Student: The target is a putative pre-16S rRNA nuclease from the Parcubacteria group.

Target sequence: MKLLAIDWGEKRLGLAISQDEKWAFPWKVLEITGLTKAIEAISEIIEAEKIETLVIGLPIGLNGKDTEQTSRIREIVADLRNVLEVPVETVDERLTSEAAEKLNLESGKTKGPTDAVAAAQILETFLQQKNS

Starting nanobody, numbered sequentially: QVQLVESGGGLVQPGGSLRLSCAASGFTFSITLMAWFRQAPGKEREGVSWLNIELGIATYVDSVKDRFTISRHNANNTVYLQMNMLKPEDTAIYYCAALVMTFTSGPNLFHQYWGQGTQVTVSS

A model of the two together, with the target as the first chain:
């Protein structure tokens, strides 16, 4: 099953892809100019890469309660479910390794697509839950 | 002391071929993925090919599928990108990346390491 995961930020989407349900690959980052344009871009990617499931991270607060950002992402997920023909699944981001996103590279101080790595951690979390 | 060193970039005519190399050294952990990313002028850096080291499985984005081949030399921790049928839109700085995943009882942790990049220019 081919999967796409999204770290849905305010200004950027981090993207990760899996073709074998075993490993997530950080792919790229898209700039957001609006929800409609973001949904169109996601739909085009789903068609081009033959994605079968979309995975979205939910930024639930550390106390287990929804924040304002959590509520916004839940609304986006609802919109995606109404528009897209593929399943849209969610992952609780308290379970992801956000600490690894804050770690700088120890050498080679080259900017990588950090949001894409965040999306890969979301997708890895989904795959672990699915395969347990 | 982790180091990734790319080589093999250069100027080539459309339809030509180049072979990029990436030598990884100084890793104390097993590398999970080796990848090639590229950054075209005025664009964001994006992944084009990945190699899962344990499984030997290669992945490509559609725009390079059937033209690019990622492979590995076992003895040297060296990864190659054979680029055939090159087009002007393949012009970019190509970066080697190594991703190390640490398995935990919770979510997996990804650490990323990058090379300095090698220029590939496709023009007549």
């Amino acid at each position: 099953m081919k999967l796409l995961a999204i770290d849905w930020g305010e200004k950027r989407l981090g993207l990760a892809i899996s073709q074998d349900e075993k490993w997530a690959f950080p792919w790229k980052v898209l700039e957001i100019t609006g929800l409609t344009k973001a949904i169109e871009a996601i739909s085009e990617i789903i068609e081009a890469e033959k994605i079968e499931t979309l995975v979205i991270g939910l930024p639930i607060g550390l106390n287990g309660k929804d924040t304002e950002q959590t509520s916004r992402i839940r609304e986006i997920v609802a919109d995606l479910r109404n528009v897209l023909e593929v399943p849209v699944e969610t992952v609780d981001e308290r379970l992801t390794s956000e600490a690894a996103e804050k770690l700088n590279l120890e050498s080679g101080k080259t900017k990588g697509p950090t949001d894409a790595v965040a999306a890969a951690q979301i997708l890895e979390t989904f795959l672990q839950q699915k395969n347990s | 002391q982790v180091q990734l060193v790319e080589s093999g970039g250069g100027l080539v005519q459309p339809g030509g071929s180049l072979r990029l190399s990436c030598a990884a050294s100084g890793f104390t952990f097993s590398i999970t993925l080796m990848a090639w990313f590229r950054q075209a002028p005025g664009k964001e850096r994006e992944g084009v090919s990945w190699l899962n080291i344990e499984l030997g499985i290669a992945t490509y984005v559609d725009s390079v599928k059937d033209r690019f081949t990622i492979s590995r030399h076992n003895a040297n921790n060296t990864v190659y990108l054979q680029m055939n049928m090159l087009k002007p839109e393949d012009t970019a700085i190509y970066y080697c990346a190594a991703l190390v995943m640490t398995f935990t009882s919770g979510p997996n942790l990804f650490h990323q390491y990058w090379g300095q990049g090698t220029q590939v220019t496709v023009s007549s």

Tutor: All structures and binding effects here are model predictions, with no assay behind them.

Student: The first mutant has L to W at position 55, F to Y at 103 and Q to L at 112. L55 and F103 rest on target W23, while Q112 grazes target V117. Affinity-enhancing, affinity-reducing or affinity-neutral?

Tutor: Predicted affinity-reducing. No reliable pose emerges, and no single substitution can be blamed.

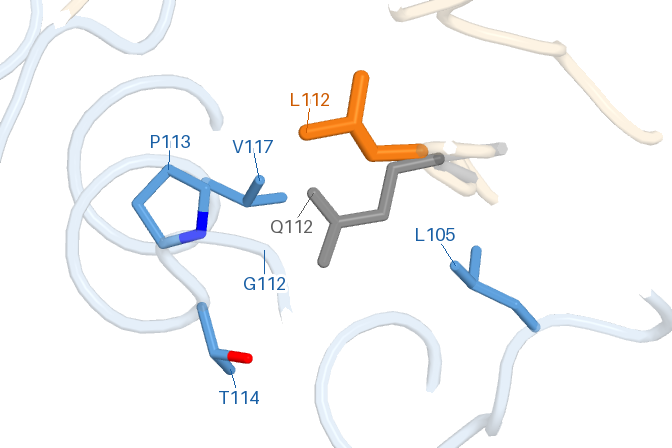
Q to L at 112 overlaid on the earlier pose near target P113 and V117, with old side chains gray, new ones orange and target residues blue. Here and below, any dashes link polar atoms that lie close in one sampled model; the discussion ignores those that don't recur across predictions.

Student: In CDR3, L99 touches target P26. Would L to I at position 99 be a step backward?

Tutor: Yes, predicted binding worsens, and the pose becomes uncertain. Isoleucine branches nearer the backbone, which may fit poorly in this version of the loop.

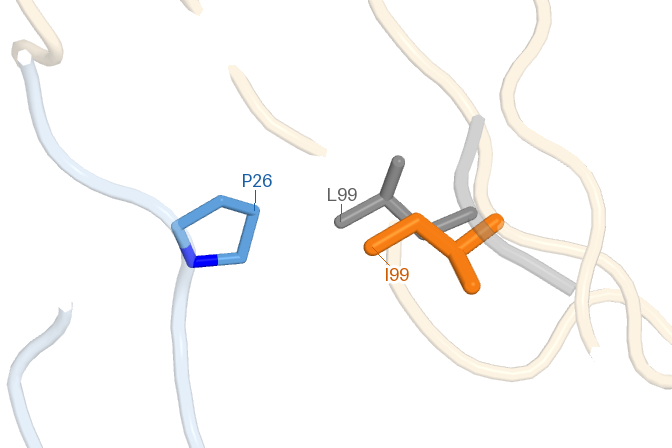
L to I at 99 overlaid on the earlier pose beside target P26.

Student: G106, also in CDR3, brushes target Q128. Does G to L at position 106 make the binder stickier?

Tutor: No, it is predicted to be about unchanged. The leucine finds no lasting partner, though contacts appear elsewhere with target K2 and L103. We keep the starting design.

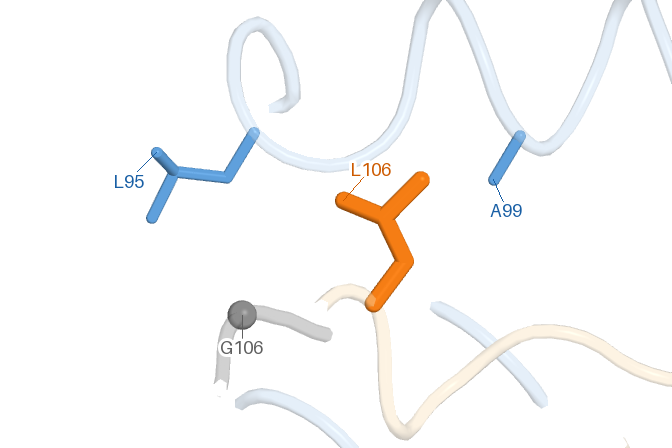
G to L at 106 near target L95 and A99.

Student: In CDR1, L33 lies against target F25. Is L to P at position 33 likely to hurt?

Tutor: Yes, the model says it hurts and cannot settle on a pose. Proline lacks a backbone NH and may distort the loop.

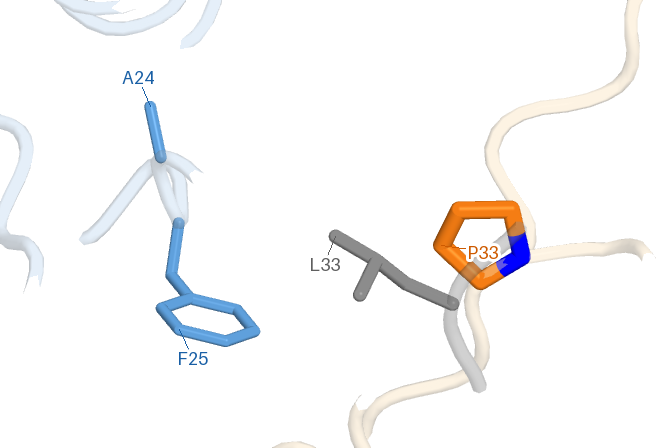
L to P at 33 overlaid on the earlier pose near target A24 and F25.

Student: Take L to I at position 99, P to T at 107 and N to P at 108. In the target, L99 touches P26, P107 touches L95 and T96, and N108 hydrogen-bonds to E124 and Q128. Is this a better binder?

Tutor: Yes, it is predicted to be better and becomes the current lead. I99 and T107 keep those partners, P108 rests on target E124, and binder F110 gains a backbone hydrogen bond involving target Q121. Moving the proline may reshape CDR3 favorably. I99 alone did worse, so context seems to matter.

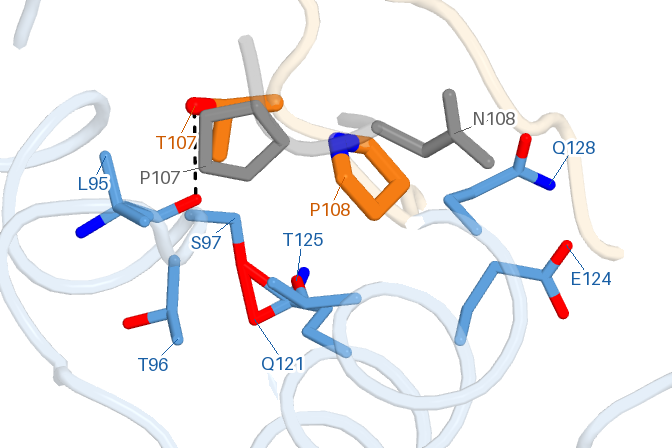
P to T at 107 and N to P at 108 near target L95, T96, E124 and Q128.

Student: L33 still contacts target F25. How would you categorise L to Q at position 33?

Tutor: Strongly affinity-enhancing in the prediction, so it is carried forward. Q33 meets target W23 and hydrogen-bonds to the backbone of target A24. Its amide probably satisfies a polar group that leucine can only cover.

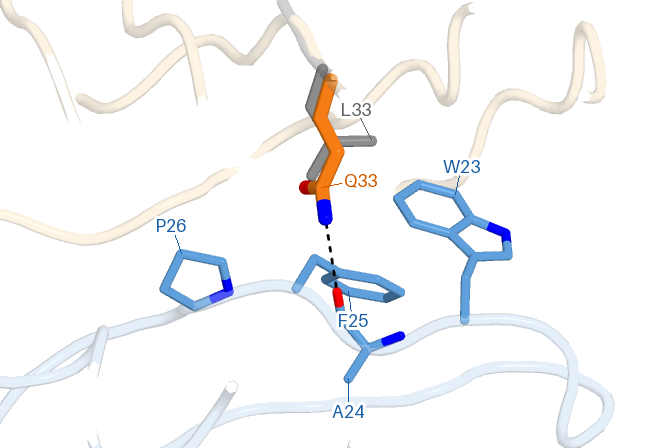
L to Q at 33 among target W23, A24 and F25.

Student: In CDR2, L55 leans on target W23. Is L to D at position 55 a step backward?

Tutor: No, the prediction is more like standing still, and the current lead stays. D55 touches target W23 and hydrogen-bonds to it, but binder Q33 loses that contact. Gains and losses may cancel.

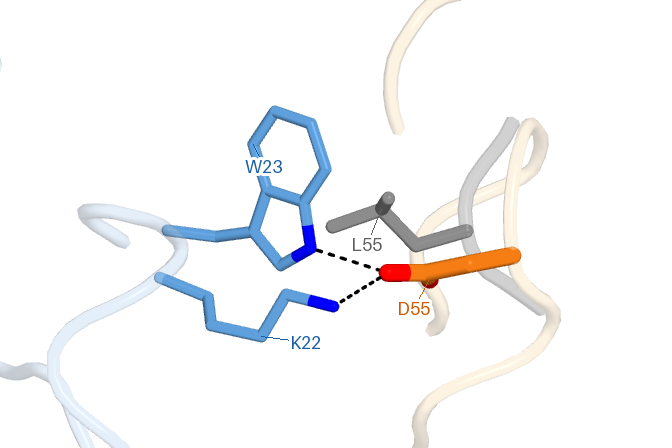
L to D at 55 beside target K22 and W23.

Student: Nearby, I57 only skims target K22 and W23. Would I to L at position 57 be stickier?

Tutor: No, it is predicted to be less sticky. L57 now sits against target K22 and F25, so the added contacts don't explain the decline.

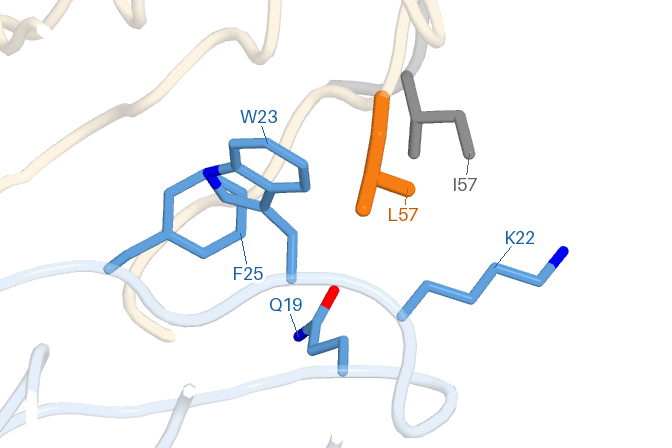
I to L at 57 near target K22, W23 and F25.

Student: CDR3's L109 touches target A99. Does L to S at position 109 hurt the interaction?

Tutor: Yes, badly in the model, which finds no dependable pose. Small, polar serine probably removes hydrophobic support for the interface or the loop itself.

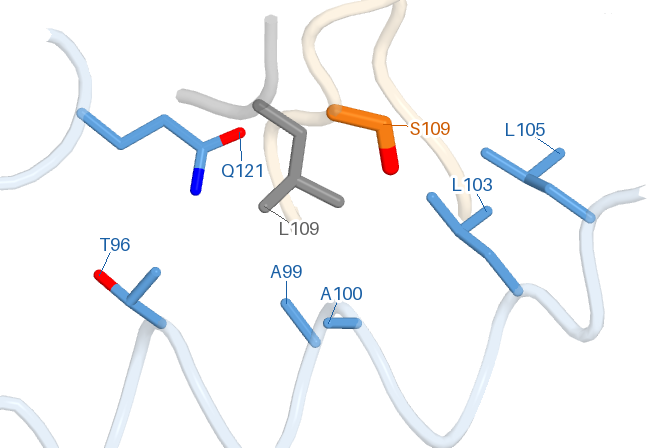
L to S at 109 overlaid on the earlier pose near target A99 and L103.

Student: P108 rests on target E124. Does P to H at position 108 beat the current lead?

Tutor: No, it is a far poorer predicted binder, with no clear pose. This loop may now depend on proline's rigidity or compactness.

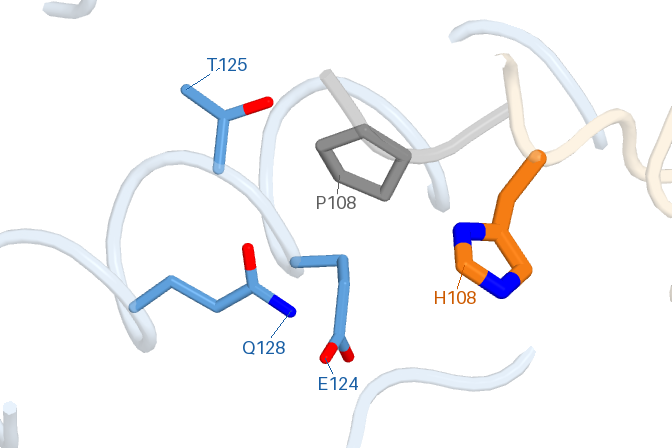
P to H at 108 overlaid on the earlier pose near target E124 and Q128.

Student: Categorise I to V at position 99, F to Y at 110 and Y to N at 113. I99 touches target P26, F110 covers target A120, Q121 and E124, and Y113 has no regular partner.

Tutor: Sharply affinity-reducing by prediction, without a trustworthy pose. Valine may leave a gap, or tyrosine's hydroxyl may crowd the target helix, but the effects can't be separated.

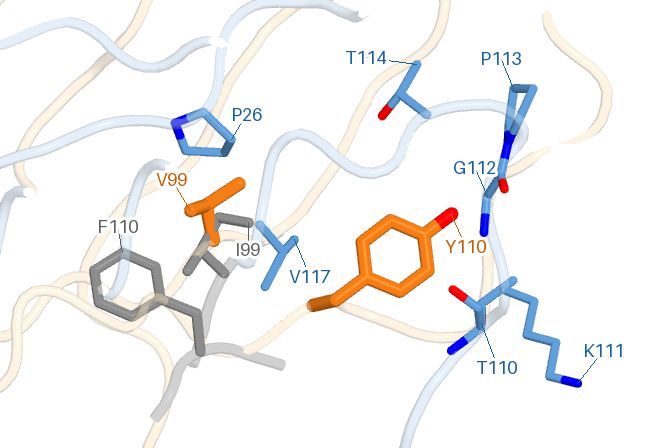
F to Y at 110 and I to V at 99 overlaid on the earlier pose near target P26 and V117.

Student: Consider Q to E at position 33, W to F at 50, P to G at 108 and L to I at 109. Q33 and CDR2's W50 hydrogen-bond to the target backbone at A24 and P26, while P108 and L109 touch target E124 and A99. A step backward?

Tutor: Yes, predicted binding worsens greatly, and the pose is unresolved. Glutamate and phenylalanine lack the old side chains' hydrogen-bond donors, and glycine loosens loops. Any of these could contribute.

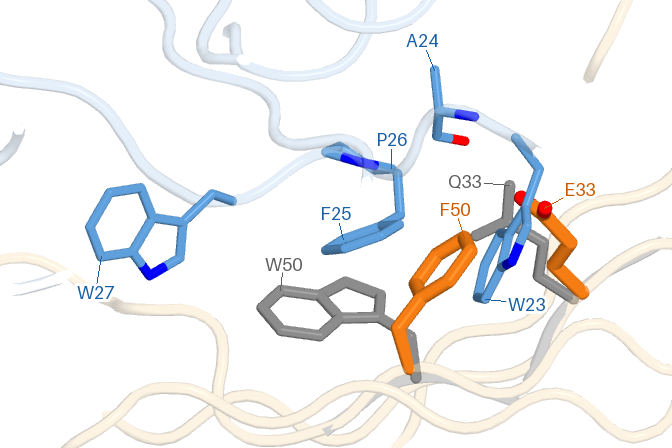
W to F at 50 and Q to E at 33 overlaid on the earlier pose near target A24, F25 and P26.

Student: What about N to S at position 52, F to Y at 103 and T to S at 107? The old residues touch target W23, Q128 and T96, respectively. Stickier?

Tutor: No, less sticky in the model. S52 keeps its partner and Y103 adds a hydrogen bond to target Q128, but S107 leaves target T96 and just grazes target L95. The smaller serines may cost more than that bond supplies.

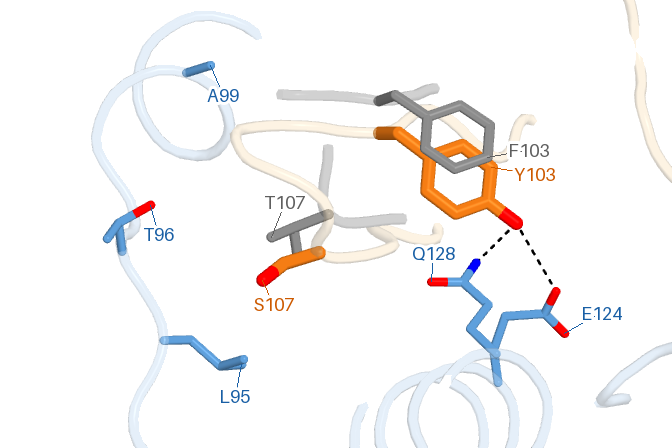
F to Y at 103 and T to S at 107 near target L95, T96 and Q128.

Student: Q33 touches target W23 and bonds to the target's A24 backbone. Would Q to M at position 33 hurt?

Tutor: Yes, the predicted loss is large. M33 lies against target F25, as leucine did, and the hydrogen bond disappears. Methionine is similar in length to glutamine, which suggests the amide is what counts.

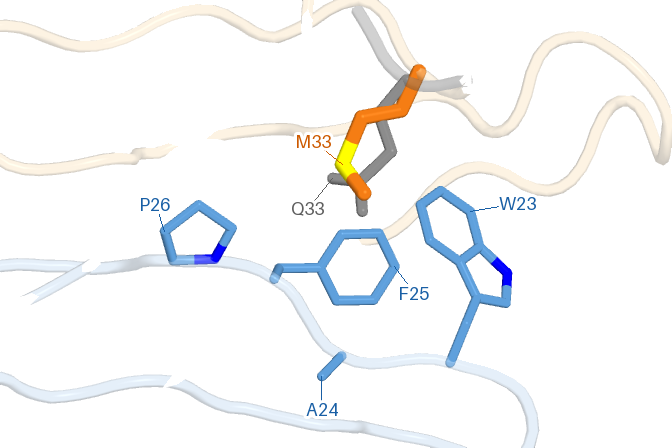
Q to M at 33 among target W23, A24 and F25.

Student: Now L to D at position 55, I to L at 57, F to L at 103 and Q to M at 112. In the target, L55 touches W23, I57 skims K22 and W23, F103 meets Q128, and Q112 meets V117. Better than the current lead?

Tutor: Yes, it is predicted to be better and takes over. D55 hydrogen-bonds to target W23, L57 settles against that ring, and L103 hardly reaches target Q128. M112 spans target P26 and V117, a nonpolar patch that plausibly suits methionine. Alone, D55 was neutral and L57 worse, so the gain may come from their pairing or from the other substitutions.

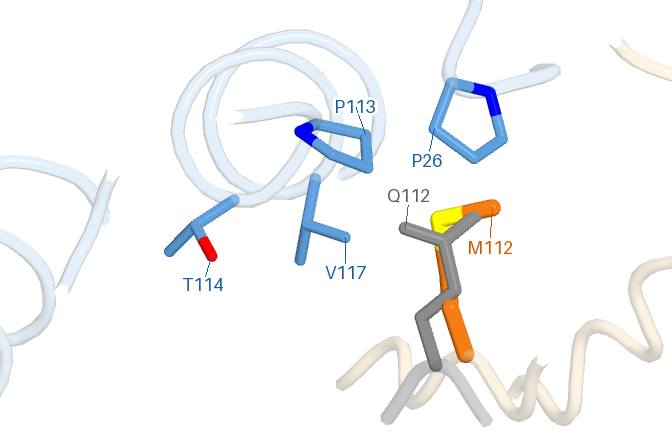
Q to M at 112 near target P26 and V117.

Student: Categorise W to F at position 50, T to S at 107 and M to D at 112. W50 covers target I17, F25 and W27, T107 brushes target L95, and M112 touches target P26 and V117.

Tutor: Predicted affinity-reducing. F50 keeps the same partners, S107 hydrogen-bonds to the target's L95 backbone, and D112 forms a salt bridge with target K109 but leaves target P26. The new polar bonds may not repay a smaller ring and a charge beside nonpolar surface.

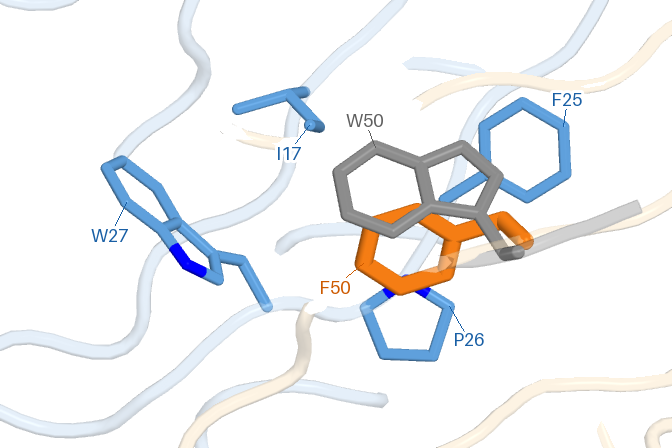
W to F at 50 against target I17, F25 and W27.

Student: Take Q to L at position 33, D to L at 55, L to A at 57 and F to I at 110. Q33 bonds to target A24, D55 and L57 engage target W23, and F110 spans target A24, A120, Q121 and E124. A step backward?

Tutor: Yes, predicted binding worsens greatly. L33 and L55 make no hydrogen bonds, A57 loses contact, and I110 gives up target A24 and E124 while reaching target V117. Losing Q33 fits the earlier results, though it may not be the only cause.

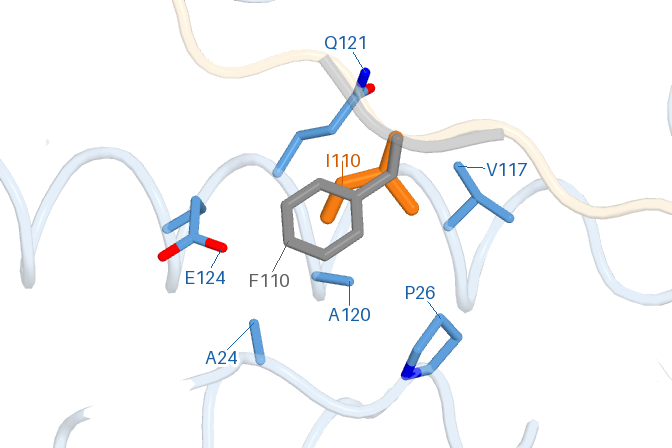
F to I at 110 near target V117, A120, Q121 and E124.

Student: Which design is best overall, and what does this target want?

Tutor: The best is the current lead, predicted to bind far better than the start. It carries Q33, D55, L57, I99, L103, T107, P108 and M112.

Final sequence: QVQLVESGGGLVQPGGSLRLSCAASGFTFSITQMAWFRQAPGKEREGVSWLNIEDGLATYVDSVKDRFTISRHNANNTVYLQMNMLKPEDTAIYYCAAIVMTLTSGTPLFHMYWGQGTQVTVSS

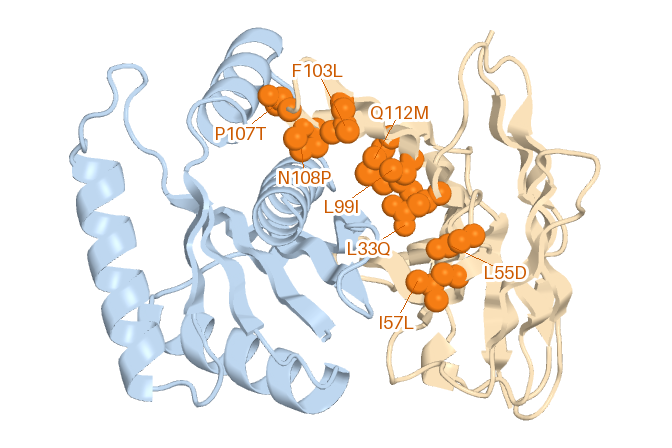
The final complex, with the target pale blue, the binder pale orange and side chains that differ from the start as orange spheres.

Tutor: The predictions favor polar bonds to the target backbone, surrounded by hydrophobic packing. The clearest preference is glutamine at binder position 33, bonding to target A24. Binder W50 lays a large ring over target I17, F25 and W27, while N52, D55 and L57 surround target W23. In the framework, G47 pairs with the backbone of target W27, and E46 and D62 form salt bridges with target K28 and K50, though none of these three was varied.

In CDR3, the predictions favor nonpolar I99 and M112 at target P26, with rigid P108 and aromatic F110 against the helix bearing target E124. Leucine at binder position 109 also seems important, although it is not a clear contact in the final pose.

They disfavor hydrophobic residues or proline at binder position 33, histidine at 108 and serine at 109. Shrinking W50 or replacing F110 also fares poorly, but only combined mutants test that. Extra contacts alone do not ensure a predicted gain, and a substitution that loses by itself can still belong in a better combination.